# Mutating a nanobody against a bacterial DUF2493 domain-containing protein

Target sequence: MRYVVSGSRIWSPSGQRVIRSIIQRWVVGLPADTVIVHGGARGVDTWVQQTAELYELKTEIYYPDWKKHGKAAGVIRNQQMINTKPDRVAIFWNGTSRGTKDMIDRALKAGISVEVPLTGDVLHPPETIT

Starting nanobody, numbered sequentially rather than by an antibody scheme: QVQLVETGGGLVQAGGSLRLSCAASGRDFSNYHMAWFRQAPGTEREFVALIGRSGGTLYADSVKGRFVISRDNDKNMAYLQMNSLKSEDTAIYYCGAREYGGRRRPGAASSIDYWGQGTQVTVSS

Structure prediction before any mutation:
């Protein structure tokens, strides 16, 4: 199973403790053959990588190419991850970060449901997409 | 190959603190998970803490909030800061290293590839 993961870089100290606990619980529940795909950013991406390594899950990292794409590198990297046709997308969002919002929008546009482990919600793509 | 040497053990009063150090020799220290285990007389080695290559940590429930594992890859060191010590923390503490891979259960003693010789920690009441 391929999971694309995205999440916010910035969290309050109490928010960090909560989201890191949620990430650990989420990783423990993953199938052993899971491949986690993330963008290599600070915050959620780093904490997911660290946790995946403890449980020895495979990871694939898509770093933005700032040199080639400048300010657009983050959103281009997000599309590259969606283009790998992940089975699922998991989001750890603080509610405000633009990069995480961008990934949500791209996943739904690509017909991929978005899981939100913090709340237990699942965001479904529109049925009118063909 | 990796050789591990623990230091920092000793006698301490209940409620006190100790910092254990684990010096590693050999290549590729940064590729190993580092762990601390402990063994009291008449018991099996018990998991205490694990720190992954990128700094992710896992703790036994009995030490959460009191112990902090850390590492310094530049110095080939792992550390265990032990605070609010209790008499039940009395044990020989072993540093362990495990090579990344093999999908082994975190915190299992059987997953450790290399062990130190241990350092005694004694907590008096």
């Amino acid at each position: 199973m391929r999971y694309v993961v995205s999440g916010s870089r910035i969290w309050s100290p109490s928010g960090q403790r909560v989201i890191r606990s949620i990430i650990q619980r989420w990783v423990v529940g993953l199938p052993a053959d899971t491949v986690i795909v993330h963008g290599g950013a600070r915050g959620v991406d780093t904490w997911v990588q660290q946790t995946a390594e403890l449980y020895e899950l495979k990871t694939e990292i898509y770093y933005p190419d700032w040199k080639k794409h400048g300010k657009a590198a983050g959103v281009i990297r997000n599309q590259q991850m969606i283009n790998t046709k992940p089975d699922r997308v998991a989001i750890f969002w603080n509610g405000t970060s633009r990069g995480t919002k961008d990934m949500i929008d791209r996943a739904l546009k690509a017909g991929i449901s978005v899981e939100v482990p913090l709340t237990g919600d699942v965001l479904h793509p529109p049925e009118t997409i063909t | 190959q990796v050789q591990l040497v623990e230091t920092g053990g000793g006698l301490v009063q209940a409620g006190g603190s100790l910092r254990l150090s684990c010096a590693a020799s050999g290549r590729d220290f940064s590729n190993y998970h580092m762990a601390w285990f402990r063994q009291a007389p008449g018991t099996e080695r018990e998991f205490v803490a694990l720190i992954g290559r990128s700094g992710g940590t896992l703790y036994a429930d009995s030490v959460k909030g009191r112990f902090v594992i850390s590492r310094d890859n530049d110095k080939n060191m792992a550390y265990l800061q032990m605070n609010s010590l209790k008499s039940e923390d009395t044990a020989i503490y072993y540093c362990g290293a495990r090579e990344y891979g093999g999908r082994r259960r975190p915190g299992a003693a059987s997953s450790i590839d290399y062990w130190g010789q241990g350092t005694q920690v004694t907590v008096s009441s």

Every structure and every effect on binding described here is computed, not measured.

## Round 1: G to E at position 102

Mutating G to E at position 102 leaves predicted binding about the same. This CDR3 glycine only grazes the target's E56, while the glutamate forms a backbone hydrogen bond with it. The bond brings no clear benefit, and the starting design remains the running best.

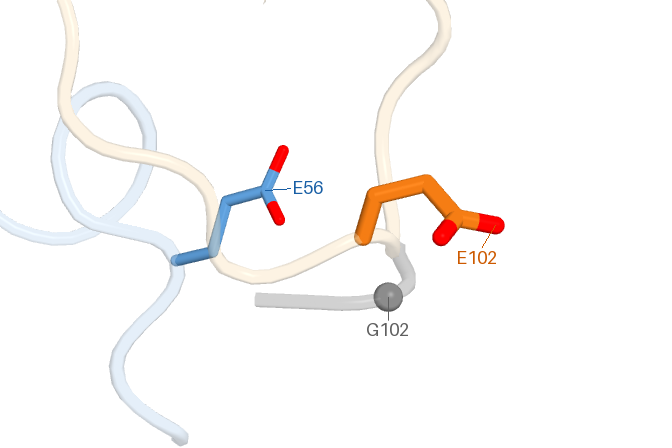
G to E at position 102 beside target E56, with the old side chain gray, the new one orange and the target blue. Each close-up shows one of several predicted models, with close polar atoms joined by dashes; a bond that most other predictions lack is treated as absent in the text.

## Round 2: H to L at position 33

With H to L at position 33, in CDR1, the nanobody is expected to bind about as well as before. Histidine brushes target E53 and E56, and leucine adds only a faint contact with target L54. The binder's G101 also loses its backbone hydrogen bond to E56. Histidine stays.

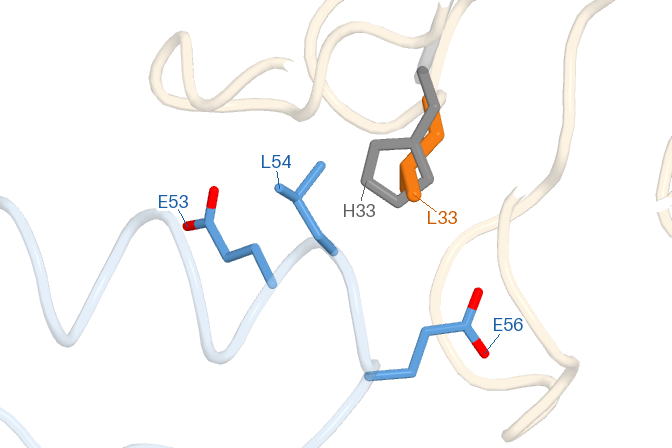
H to L at position 33, with target E53, L54 and E56.

## Round 3: I to A at position 51

I to A at position 51 makes little difference to predicted binding. The CDR2 isoleucine's marginal contact with target L54 disappears, while the binder's H33 and R53 settle against target E53. The isoleucine seems to contribute little directly, but the mutation is not kept.

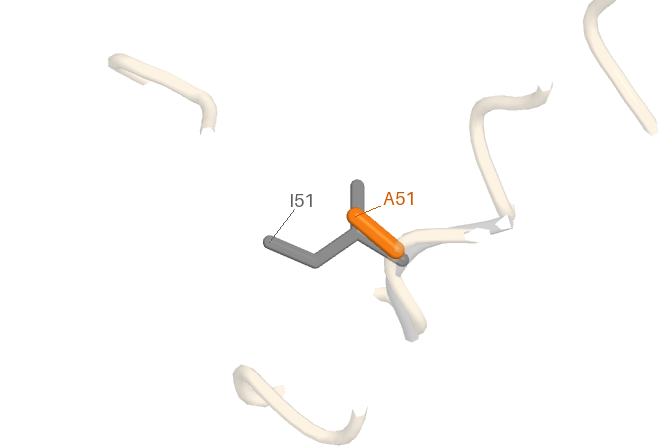
I to A at position 51, with no target residue close enough to draw.

## Round 4: L to V at position 58

After L to V at position 58, the nanobody is predicted to bind more weakly. The CDR2 leucine lightly touches target Q24 and Y55, and with valine the complex cannot be placed reliably. Such faint contacts do not explain the loss. Leucine stays.

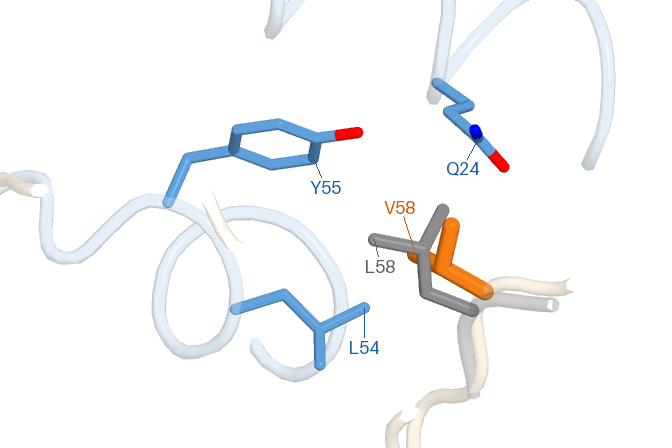
L to V at position 58, with target Q24, L54 and Y55.

## Round 5: G to D at position 101

Predicted binding holds steady with G to D at position 101, in CDR3. Aspartate keeps glycine's backbone hydrogen bond to target E56 but brings a like charge near it. The binder's R103 loses its hydrogen bond to the backbone of target A32, while R104 bonds to the backbone of target L30 and leans on A32, and H33 rests against E56. These shifts may cancel out, and glycine is retained.

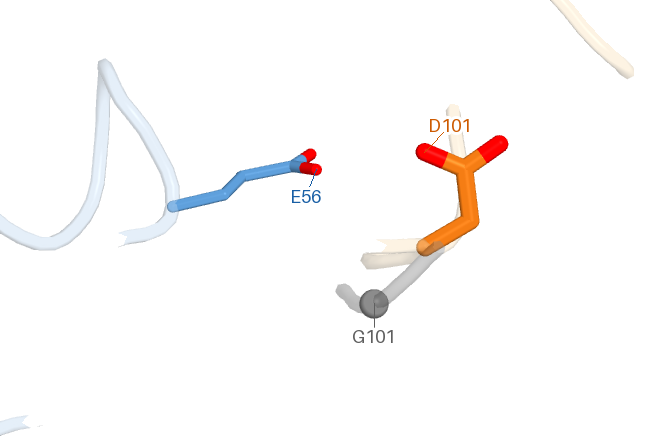
G to D at position 101, with target E56.

## Round 6: Y to N at position 100

The design with Y to N at position 100 is expected to be neither a stronger nor a weaker binder. The CDR3 tyrosine lies against target E53 and E56, whereas asparagine makes no lasting contact, and the binder's R103 loses its bond to the A32 backbone. The contacts do not reveal why this costs so little. Tyrosine stays.

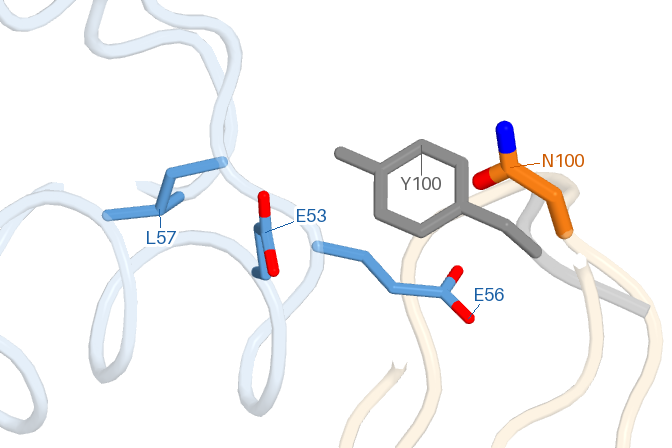
Y to N at position 100, with target E53, E56 and L57.

## Round 7: R to Y at position 103

R to Y at position 103 gives what is expected to be a weaker binder. The CDR3 arginine rests on target A32, hydrogen bonds to its backbone and forms a backbone hydrogen bond with target E56. Tyrosine leaves the binding arrangement uncertain and is dropped. A flexible, positive side chain probably suits this acidic area better than a ring.

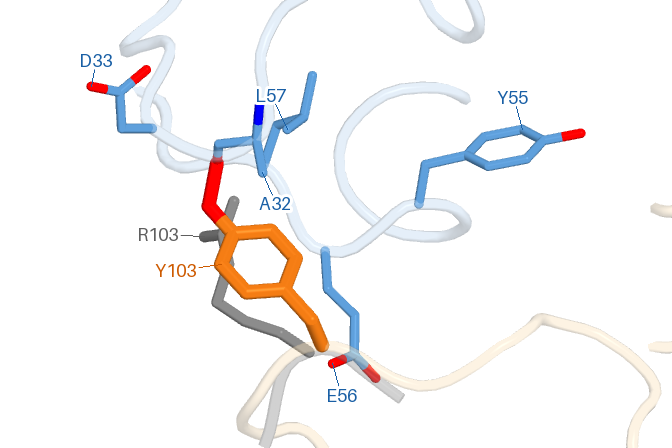
R to Y at position 103, with target A32, D33, Y55, E56 and L57.

## Round 8: S to P at position 54

Mutating S to P at position 54 is predicted to weaken binding. This CDR2 serine makes backbone hydrogen bonds with target Q50 and E53, plus a further hydrogen bond to E53. Proline yields no dependable model of the complex, perhaps because its ring restricts the loop's shape and removes the backbone NH. It is not adopted.

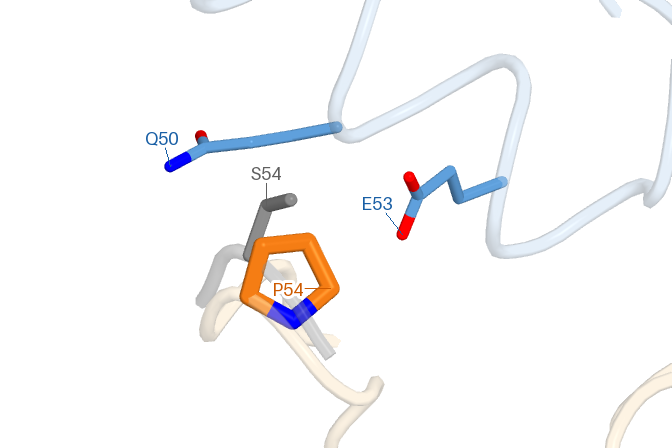
S to P at position 54, with target Q50 and E53.

## Round 9: G to L at position 56

With G to L at position 56, the nanobody is predicted to bind more weakly. The CDR2 glycine skims target Q50 and L54, and leucine leaves the complex poorly defined. There may be no room for a large side chain, so glycine stays.

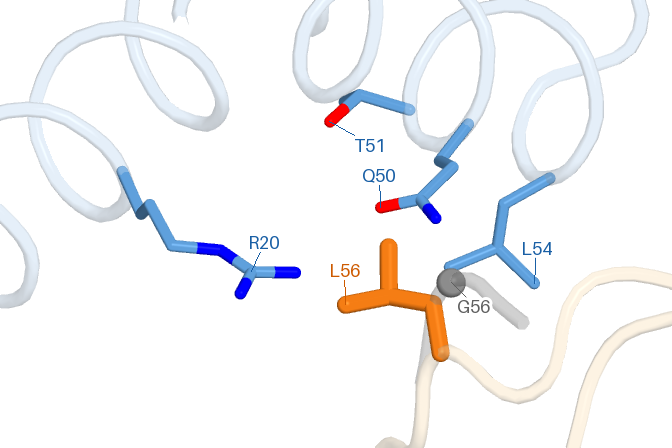
G to L at position 56, with target R20, Q50, T51 and L54.

## Round 10: G to I at position 56

G to I at position 56 is also expected to make a weaker binder. Glycine's light contact with target Q50 and L54 again gives way to an uncertain complex. Both results suggest that the loop needs glycine's small size or backbone freedom. The starting design is still the running best.

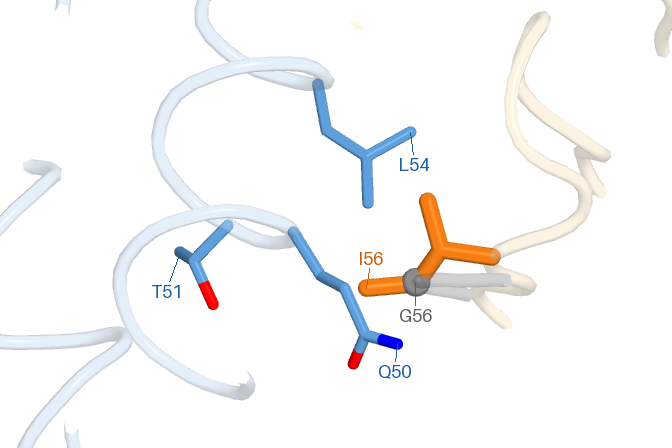
G to I at position 56, with target Q50, T51 and L54.

## Round 11: S to D at position 54

After S to D at position 54, the nanobody is predicted to bind more tightly. Serine's hydrogen bonds give way to close contact between aspartate and target Q50 and E53, despite E53's matching charge. The contacts do not readily explain the gain, though aspartate may support a loop shape that proline cannot. This becomes the running best.

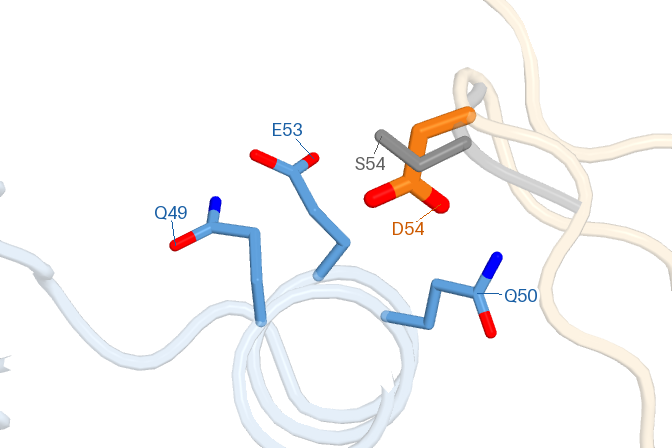
S to D at position 54, with target Q49, Q50 and E53.

## Round 12: T to I at position 57

Predicted binding weakens with T to I at position 57, in CDR2. Threonine and isoleucine both just reach target L54, so the contacts offer no explanation. The running best keeps threonine.

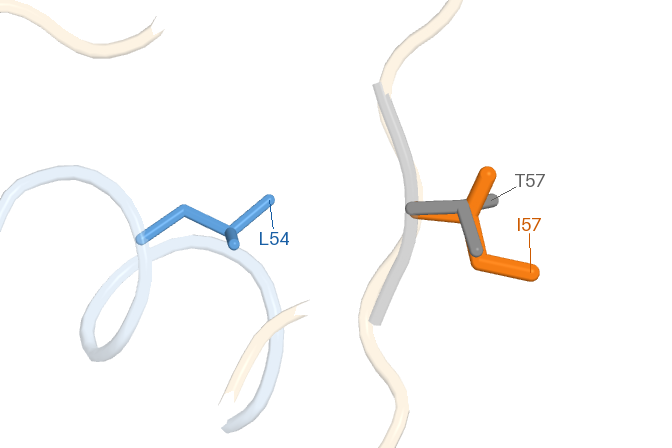
T to I at position 57, with target L54.

## Round 13: Y to E at position 100

The design with Y to E at position 100 is expected to be a much weaker binder. Tyrosine lies against target E53 and E56, and glutamate leaves no reliable placement of the nanobody. Since neutral asparagine is tolerated in the starting design, repulsion from these acids is a likelier cause than loss of the ring alone. The mutation is discarded.

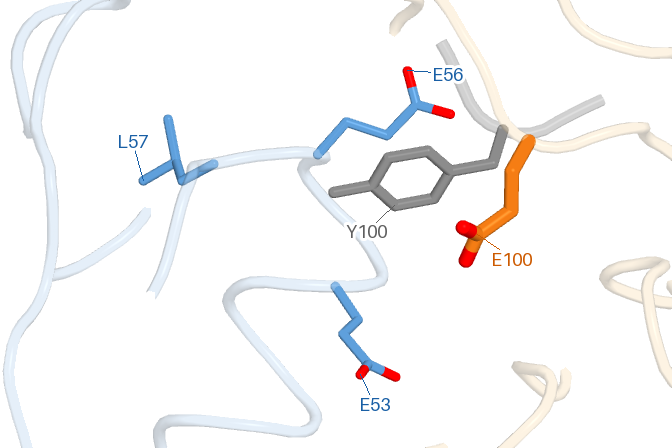
Y to E at position 100, with target E53, E56 and L57.

## Round 14: R to K at position 98

With R to K at position 98, in CDR3, the nanobody is predicted to bind more tightly. Lysine keeps the salt bridge to target E56 but gives up arginine's hydrogen bond to the backbone of target L54. The binder's H33 now hydrogen bonds to target E53 and rests on L54, and its R53 gains a backbone hydrogen bond with E53. The slimmer side chain may let these residues sit closer. K98 joins D54 in the running best.

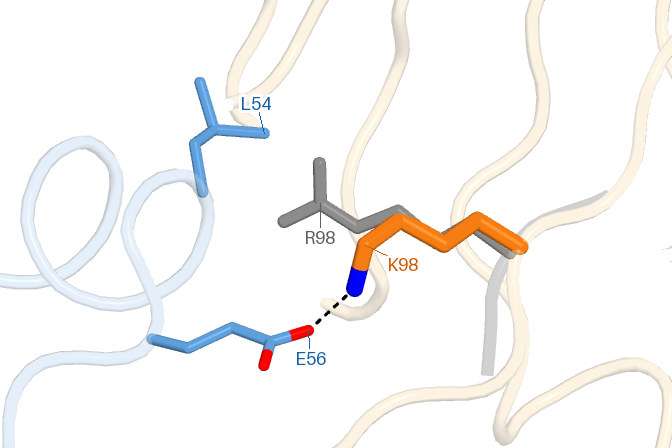
R to K at position 98, with target L54 and E56.

## Round 15: L to W at position 50

L to W at position 50, in CDR2, is expected to make a stronger binder. Leucine sits against target L54, yet the larger tryptophan only grazes it. Direct contact does not account for the gain, and the ring might instead support the nanobody's own loops. W50 is carried forward.

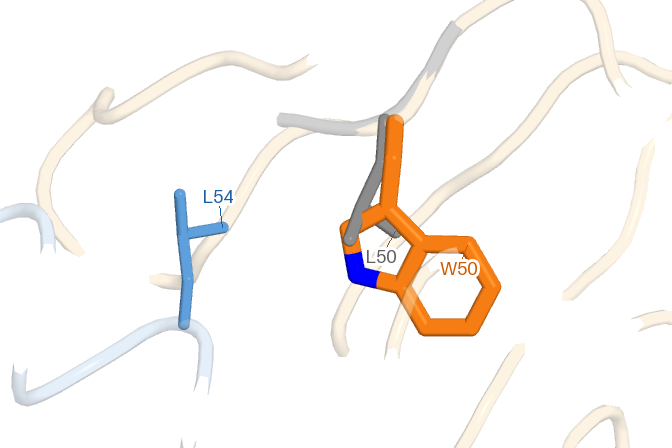
L to W at position 50, with target L54.

## Round 16: Y to H at position 100

Given Y to H at position 100, the nanobody is predicted to bind more weakly. Histidine stays against target E56 but loses tyrosine's contact with E53, and the binder's H33 loses its hydrogen bond to E53. Asparagine's tolerance in round 6 predates that bond, so tyrosine may matter more in this later design. It is retained.

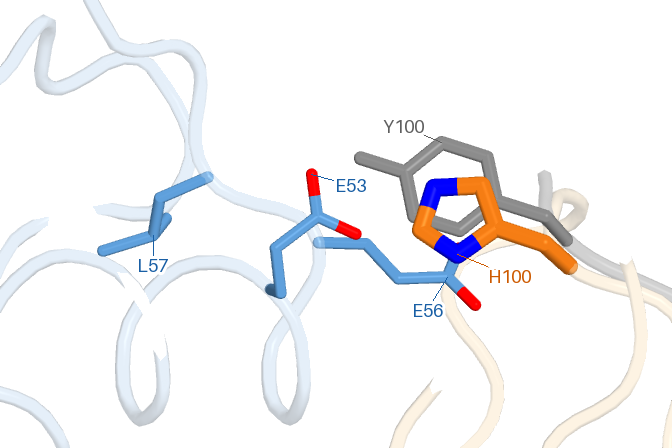
Y to H at position 100, with target E53, E56 and L57.

## The overall best design

The best design combines S to D at position 54, R to K at position 98 and L to W at position 50. It is predicted to bind much more tightly than the start, with moderate confidence in the modelled interface.

Its sequence: QVQLVETGGGLVQAGGSLRLSCAASGRDFSNYHMAWFRQAPGTEREFVAWIGRDGGTLYADSVKGRFVISRDNDKNMAYLQMNSLKSEDTAIYYCGAKEYGGRRRPGAASSIDYWGQGTQVTVSS

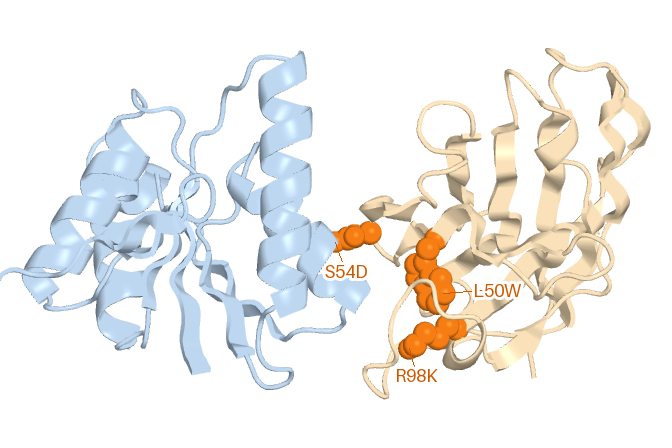
The whole final complex, with the target pale blue, the binder pale orange and the mutated side chains as orange spheres.

## What this target wants

The predictions favor positive and hydrogen-bonding side chains around the target's E53 and E56. At E53, the binder's R53 supplies a salt bridge and H33 a hydrogen bond. At E56, K98 supplies the salt bridge, while G101 and R103 form backbone hydrogen bonds. The tyrosine at 100 spans both acids, R103 also reaches the backbone of target A32, and P106 rests on target Y55.

In CDR2, the predictions prefer aspartate at 54, tryptophan at 50, glycine at 56, threonine at 57 and leucine at 58, often for reasons the contacts leave unclear. They disfavor proline at 54, bulky aliphatic residues at 56, isoleucine at 57, valine at 58, tyrosine at 103 and histidine at 100. Negative charge depends on placement: it is predicted to help at 54 and change little at 101 or 102, but glutamate at 100 is the clearest thing to avoid.